# Side-chain substitutions in a nanobody modelled against a dynein heavy chain C-terminal domain protein

The target was a eumetazoan protein containing a dynein heavy chain C-terminal domain, and the sequence used may represent just one domain of it.

Target sequence: MGLWYSDLLSRVKELDAWTQDMSLPGSVWLGGLFNPQSFLTAVMQQTARKMEWPLDKMCISVEVTKKWSEEMGCAPREGAYVHGLYVEGARWDMSAGSITESRNKELTPLVPVILLRSVTVDRQESRVAQMYACPLYKTKTRGPTFVWTFHMRTRDKPARWILGGVALLLQV

The site spanned helix, strand and loop segments and mixed charged side chains with nonpolar ones. The binder was a 114-residue nanobody (VHH).

Starting nanobody sequence: QVQLQESGGGLVQAGGSLRLSCAASGSVFNILEMGWYRQAPGKQREFVAISDGKYNDYAGSVKGRFTISRDNAKNTVYLQMNSLEPEDTAVYYCNVFTTIGDYWGQGTQVTVSA

Co-folded model of the target and the binder:
Amino acid sequence: MGLWYSDLLSRVKELDAWTQDMSLPGSVWLGGLFNPQSFLTAVMQQTARKMEWPLDKMCISVEVTKKWSEEMGCAPREGAYVHGLYVEGARWDMSAGSITESRNKELTPLVPVILLRSVTVDRQESRVAQMYACPLYKTKTRGPTFVWTFHMRTRDKPARWILGGVALLLQV
Amino acid sequence: QVQLQESGGGLVQAGGSLRLSCAASGSVFNILEMGWYRQAPGKQREFVAISDGKYNDYAGSVKGRFTISRDNAKNTVYLQMNSLEPEDTAVYYCNVFTTIGDYWGQGTQVTVSA
Repeated sequence: MGLWYSDLLSRVKELDAWTQDMSLPGSVWLGGLFNPQSFLTAVMQQTARKMEWPLDKMCISVEVTKKWSEEMGCAPREGAYVHGLYVEGARWDMSAGSITESRNKELTPLVPVILLRSVTVDRQESRVAQMYACPLYKTKTRGPTFVWTFHMRTRDKPARWILGGVALLLQV
Repeated sequence: QVQLQESGGGLVQAGGSLRLSCAASGSVFNILEMGWYRQAPGKQREFVAISDGKYNDYAGSVKGRFTISRDNAKNTVYLQMNSLEPEDTAVYYCNVFTTIGDYWGQGTQVTVSA
């Protein structure tokens, strides 16, 4: 028991130091992960440990940046930058900072880098901006490939996007 | 480009108080959080306190003794440190977290003598 626990603590400290000393990718290609759901859960677990928040009262906060993956130099100090998400049925308007209507010839346009963080549900619910609860799927098949729900800013009523079947995809 | 101006560090006896401040200037855009981290010699940088303008959060080791506050009009964050202990000795770093980047101050030394 004691030796096992001591060894575990040492390995965690070594990984933390190595991570800080190494050049990390600025943004994670979410679609390239074996289990993107586990990654999203890990983002929440990291914050829960640091802040001593109950995990069952936490959620993922989504902030779409005005940057593309090649522009990200370092990982953020909290949360993660992720990329490689496509939106079907709409597009992300960087100028407006919201979901907007598709343009001609845009079937599944790419979404800019997203900053993912974990916050408490009550803090997420206190946001004044209108949000669309956008489902994220691994593939165009949808259904069983469901990964997570990302709350995305919208100027239009969320019902517009629901009726249009708007979703995020990791693979197109 | 964001510039951070830190002040308020120094030497204090155990039980004393210090107030740190950090003003953000330049291309301040879409600030999510402002806060403080610290690093003692030979240790990793650790979280101290952070504020999103509405909610404040503290590390367990400083809760009840330290108070973070913000002046949003001046993009300035403060850390009131009371009941200081020798274990609080560290370089304190201001952090400004935006949607597209982290910005760090150069650090200010806080030394608490027994």

Residues were numbered sequentially along each chain, without an antibody numbering scheme. All structures and all effects of sequence changes were computed rather than measured. Each mutant was built from, and compared with, the best design so far, termed the incumbent.

In the starting model, the nanobody's CDR1 met target Arg117, and its CDR2 met target Met51 and Arg123. CDR3 lay across target Glu63, Thr65, Lys67, Tyr81, Leu115 and the loop from Pro76 to Glu78.

## CDR1, CDR2 and the Arg123 helix

The mutant E33Q+Y55Q was a large predicted regression from the starting design. Binder Glu33 in CDR1 had formed a salt bridge with target Arg117, despite lying near the like-charged target Glu78, and binder Tyr55 in CDR2 had packed against target Arg123. The glutamines removed both a charge and a ring, and no reliable pose emerged. The loss could not be assigned to either substitution.

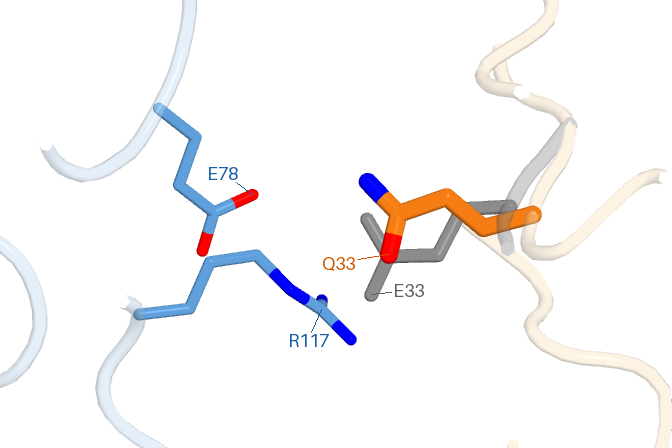
E33Q laid onto the earlier pose near target Glu78 and Arg117, with the old side chain in gray, the new one in orange and target residues in blue. Only one of the repeated predictions is pictured each time, with dashes for its possible hydrogen bonds; a bond that most other predictions lack is treated as absent in the text.

Y55V, when placed alone in the incumbent, shifted predicted binding sharply downward. The complex could no longer be modelled with confidence. An aromatic ring offers a broad face to an arginine side chain, and the short, branched valine probably could not cover target Arg123 as tyrosine had.

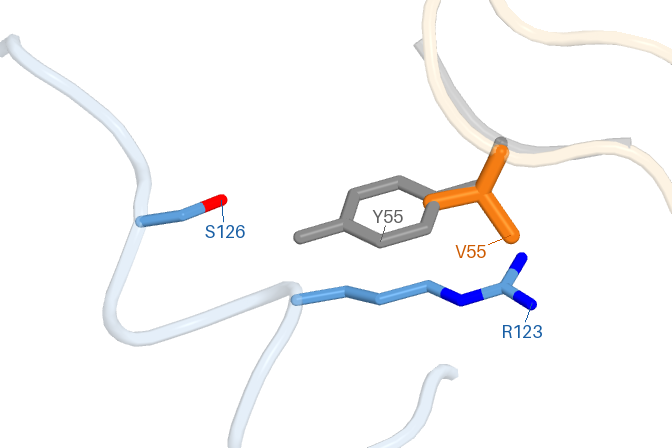
Y55V laid onto the earlier pose, with target Arg123 and Ser126.

Against the incumbent, N30D+Y55F was predicted to give a better binder, and both substitutions were carried forward. Binder position 30 in CDR1 made no lasting contact as either residue. Binder Phe55 kept the packing on target Arg123 and added target Ser126, whose backbone gained a hydrogen bond from binder Lys54. Binder Asp57 left target Met51, while binder Asp102 lost its hydrogen bond to, and Trp104 its packing on, target Arg77. The tyrosine hydroxyl appeared dispensable, although neither substitution was isolated.

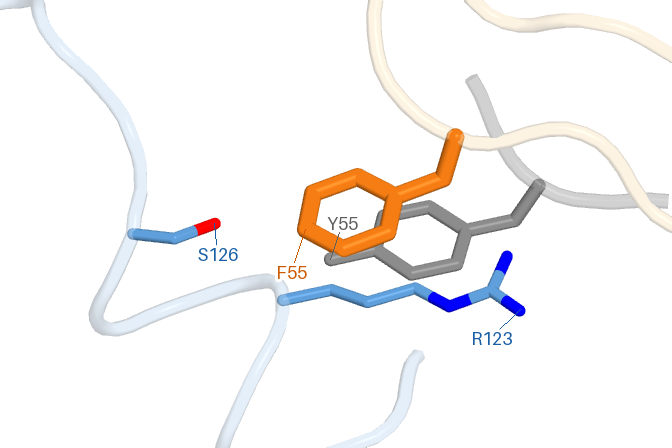
Y55F beside target Arg123 and Ser126.

## Charge pairs at Arg77, Arg117 and Arg123

Next, E33D+D102Q was examined, and predicted binding was diminished. In the incumbent, binder Glu33 formed salt bridges with target Arg77 and Arg117, and binder Asp102 in CDR3 also paired with and packed against that Arg77. The mutant adopted a different pose, in which the shorter Asp33 kept both bridges but the neutral Gln102 had no steady partner. Either the lost charge or the repositioning could have been responsible.

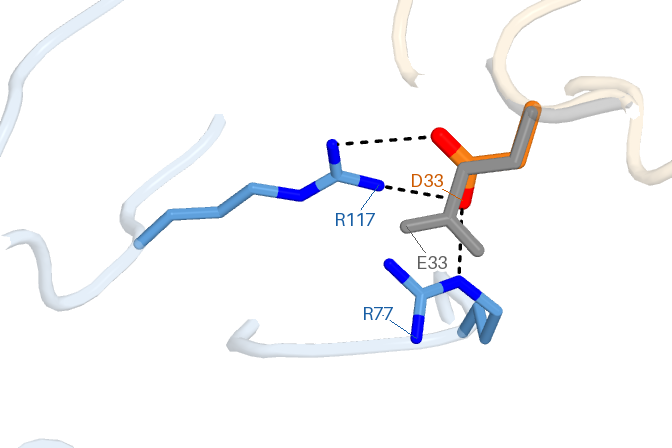
E33D with target Arg77 and Arg117, the old binder laid onto the new pose.

F29N+D57G represented a predicted step back from the incumbent. Binder Phe29 in CDR1 had rested against target Lys66, and binder Asp57 in CDR2 had formed a salt bridge with target Arg123. Neither replacement held a contact. The pose shifted, letting binder Glu33 and Asp52 pair with target Arg123 and binder Lys54 pack on target Ser126, but these gains apparently did not offset the two losses.

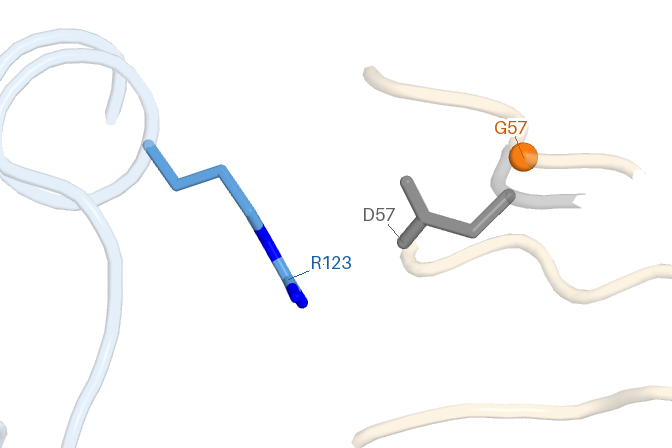
D57G beside target Arg123.

Introducing D102S into the incumbent moved predicted binding unfavorably. Binder Ser102 only grazed target Arg77, where aspartate had provided packing and a salt bridge. This single substitution suggested that the charge pair was useful in this design.

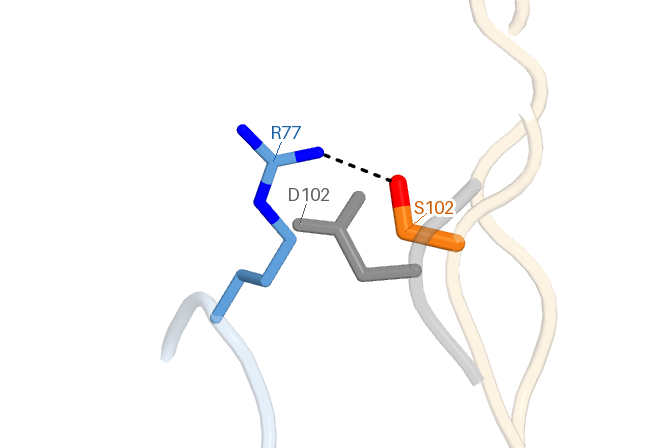
D102S beside target Arg77.

Relative to the incumbent, D102R was expected to yield a far poorer binder. The model found no dependable pose. Besides removing the salt bridge, the substitution would have set a long, positive side chain against target Arg77, and repulsion or crowding plausibly explained why it cost more than serine.

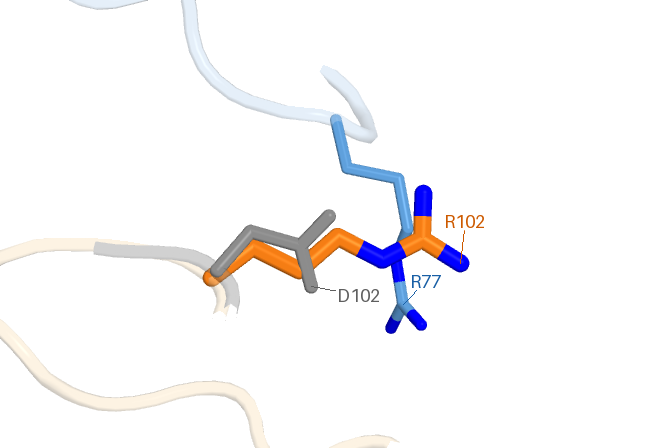
D102R laid onto the earlier pose, with target Arg77.

## The aromatic residues of CDR2 and CDR3

When F55V+G101M was examined, modelled binding was greatly reduced. Binder Phe55 had covered target Arg123 and Ser126, while binder Gly101 in CDR3 had only brushed target Tyr81. The mutant could not be placed reliably. Valine at position 55 had already been damaging alone, so little could be concluded about the methionine.

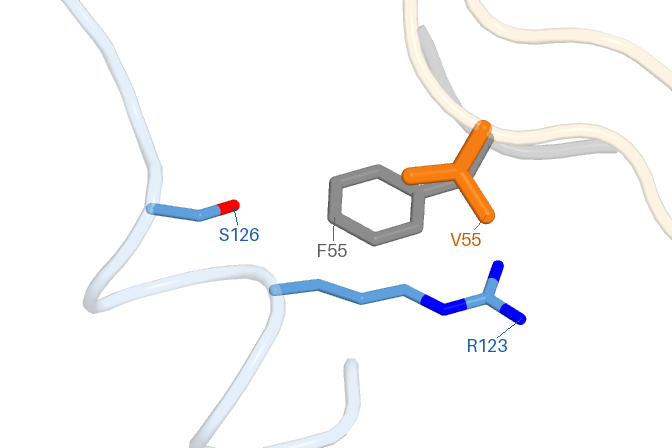
F55V laid onto the earlier pose, with target Arg123 and Ser126.

F55V+F97W was predicted to fall far behind the incumbent. Binder Phe97 in CDR3 had sat among target Pro76, Arg77, Glu78, Leu115 and Arg117, and no credible pose remained after the change. The larger tryptophan might have crowded that site, but the accompanying loss of the ring at binder position 55 could have sufficed.

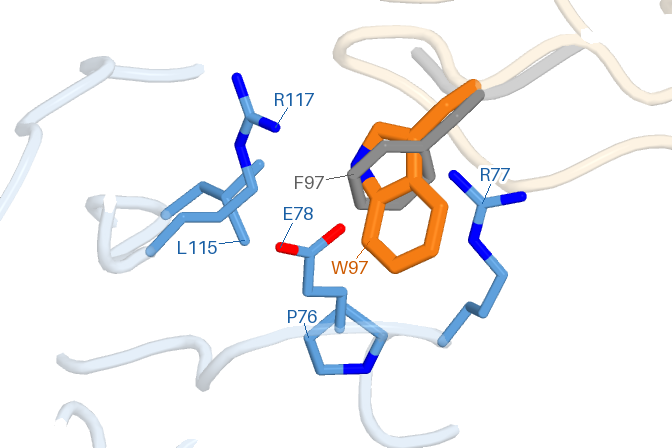
F97W laid onto the earlier pose, with target Pro76, Arg77, Glu78, Leu115 and Arg117.

E33Y+F97L, once placed in the incumbent, shifted computed binding strongly for the worse. The salt bridges of binder Glu33 and the original packing of binder Phe97 disappeared as the nanobody took up a different pose. There, binder Tyr33 lay against target Tyr132, Ala133 and Ile162 and hydrogen-bonded to the Ala133 backbone, while binder Leu97 touched target Ala133 and Phe146. Removing two partners of target Arg77 and Arg117 at once probably left too little to hold the original site.

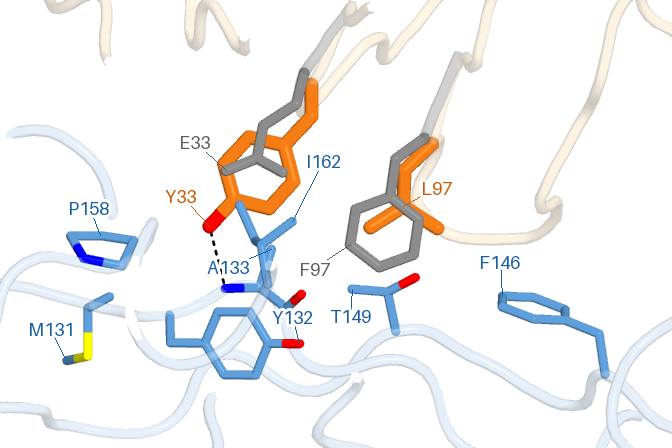
F97L and E33Y with target residues including Tyr132, Ala133, Phe146 and Ile162, the old binder laid onto the new pose.

Against the incumbent, F97M+D102N was predicted to leave a much weaker binder. Both original binder residues had contacted target Arg77, and the mutant had no well-defined pose. Methionine lacks a flat ring and asparagine lacks a charge, so that arginine may have lost two kinds of support, in unknown proportions.

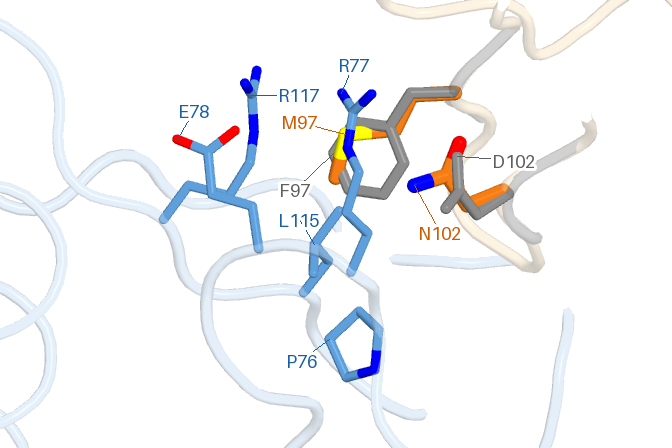
F97M and D102N laid onto the earlier pose, with target Pro76, Arg77, Glu78, Leu115 and Arg117.

## CDR3 along the target strands and the Arg77 loop

T99L was then examined. It enhanced predicted binding and was carried forward. Binder Thr99 had contributed a backbone hydrogen bond to target Tyr81, which leucine kept while also packing on target Glu63, Thr65 and Leu115. The larger nonpolar side chain probably covered strand surface that threonine had left open. Elsewhere, binder Phe47 gained packing on target Lys50 and Met51, and binder Asp57 returned to that Met51. Binder Leu32 left target Glu63, binder Phe55 left target Ser126, and binder Asp102 lost its salt bridge with target Arg77.

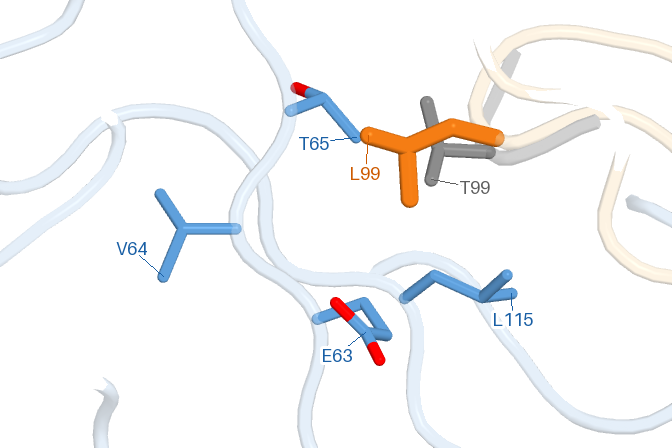
T99L with target Glu63, Val64, Thr65 and Leu115.

T98P+D102S was a predicted improvement on the incumbent, and both substitutions were retained. Binder Thr98 had made only glancing contact with target Tyr81, and proline made no steady contact. Binder Ser102 merely skimmed target Arg77, giving up aspartate's packing and its hydrogen bond to the target backbone. Binder Ile100 gained target Met72 but lost a backbone hydrogen bond to target Tyr81. These contacts did not readily explain the gain. Proline may have stiffened CDR3, and serine, unfavorable earlier, may have cost less now that the salt bridge was already gone.

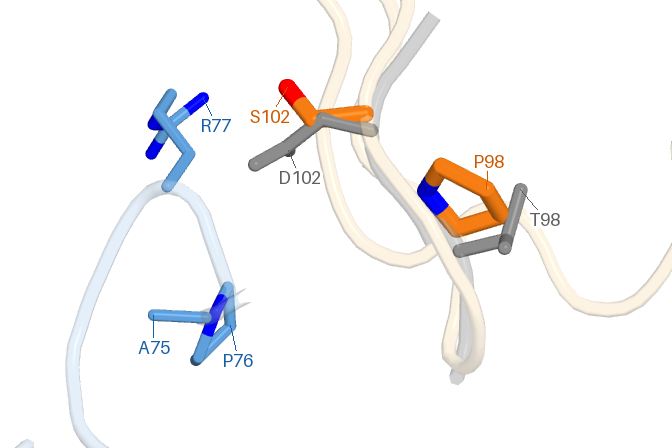
D102S and T98P with target Ala75, Pro76 and Arg77.

Placing L99H+G101A in the incumbent shifted predicted binding steeply downward. Binder Leu99 had packed on target Glu63, Thr65 and Leu115, and both it and binder Gly101 had made backbone hydrogen bonds to target Tyr81. No trustworthy pose was obtained. A polar histidine may have suited the leucine's site poorly, or alanine may have disturbed a backbone shape that glycine allowed.

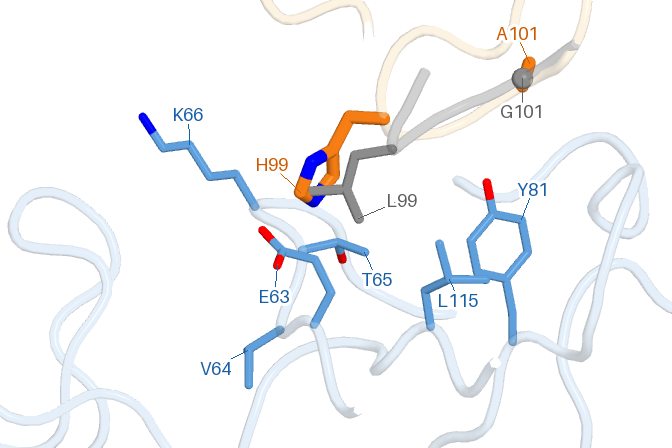
L99H and G101A laid onto the earlier pose, with target residues including Glu63, Thr65, Tyr81 and Leu115.

Compared with the incumbent, N95E was expected to make a far poorer binder. Binder Asn95, at the base of CDR3, had hydrogen-bonded to target Arg77, and glutamate turned this into a salt bridge. Binder Ile100 also gained target Tyr81. However, binder framework residues Tyr37 and Phe47 both lost target Lys50, and binder Phe97 lost target Pro76. The longer, charged side chain apparently won its ion pair at the expense of the surrounding fit.

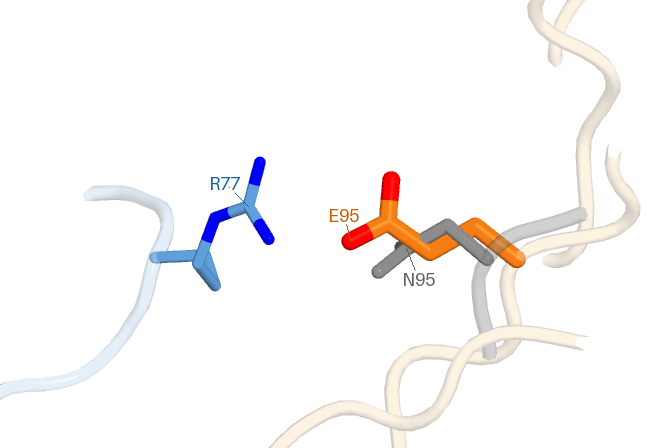
N95E beside target Arg77.

Here L32W+F97L was examined, and computed binding was severely diminished. Binder Leu32 in CDR1 had packed on target Arg117, and binder Phe97 on target Pro76, Arg77 and Arg117. The mutant did not settle into a convincing pose. Added bulk at position 32, loss of the ring at position 97, or both could have disrupted the packing around that shared arginine.

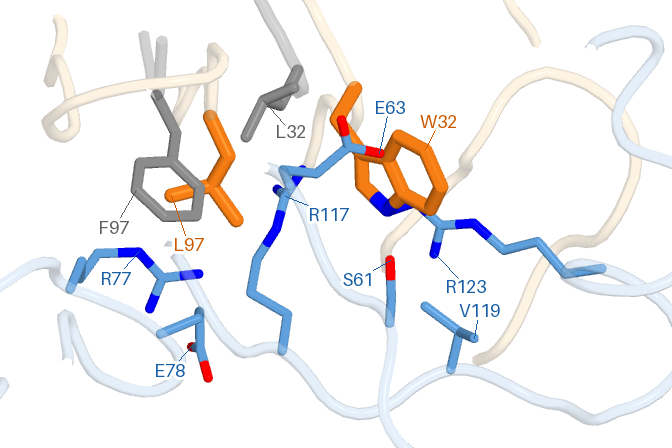
F97L and L32W laid onto the earlier pose, with target residues including Glu63, Arg77, Glu78 and Arg117.

## The whole interface

The best design overall carried N30D+Y55F+T98P+T99L+D102S. It was predicted to bind far better than the starting nanobody, and its interface was modelled with confidence.

Final nanobody sequence: QVQLQESGGGLVQAGGSLRLSCAASGSVFDILEMGWYRQAPGKQREFVAISDGKFNDYAGSVKGRFTISRDNAKNTVYLQMNSLEPEDTAVYYCNVFPLIGSYWGQGTQVTVSA

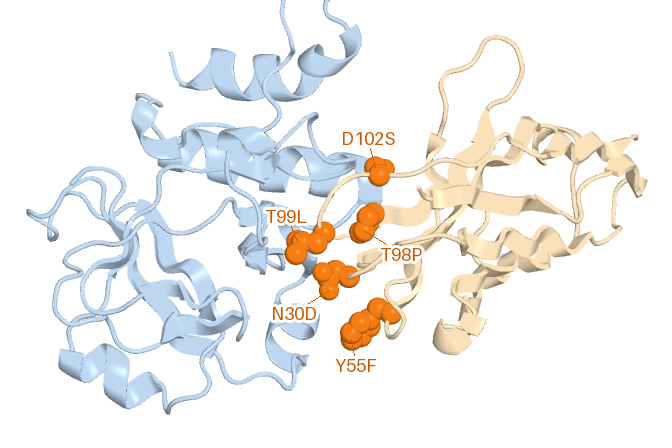
The final complex, with the target in pale blue, the binder in pale orange and side chains that differ from the start as orange spheres.

The predictions favored a binder that engaged three target arginines with both rings and acids. At target Arg123, this meant an aromatic residue at binder position 55, supported by binder Asp57. At target Arg77 and Arg117, it meant an acid at binder position 33 and phenylalanine at 97, with Leu32 packing alongside, although these three positions were only changed in combinations. Neutral hydrogen bonding to target Arg77 from binder Asn95 was preferred to an extra charge.

Along the target strands, the models favored leucine at binder position 99, with the backbones of Leu99 and Gly101 bonded to target Tyr81. Binder Ile100 covered target Thr65, Lys67 and Met72, while binder Tyr37, Phe47 and Ile50 engaged target Lys50 and Met51. At binder position 102, aspartate was preferred while it formed a salt bridge, and serine was later accepted alongside Pro98. The predictions argued against valine at binder position 55, arginine at 102 and glutamate at 95, and against assuming that a new salt bridge would repay lost packing.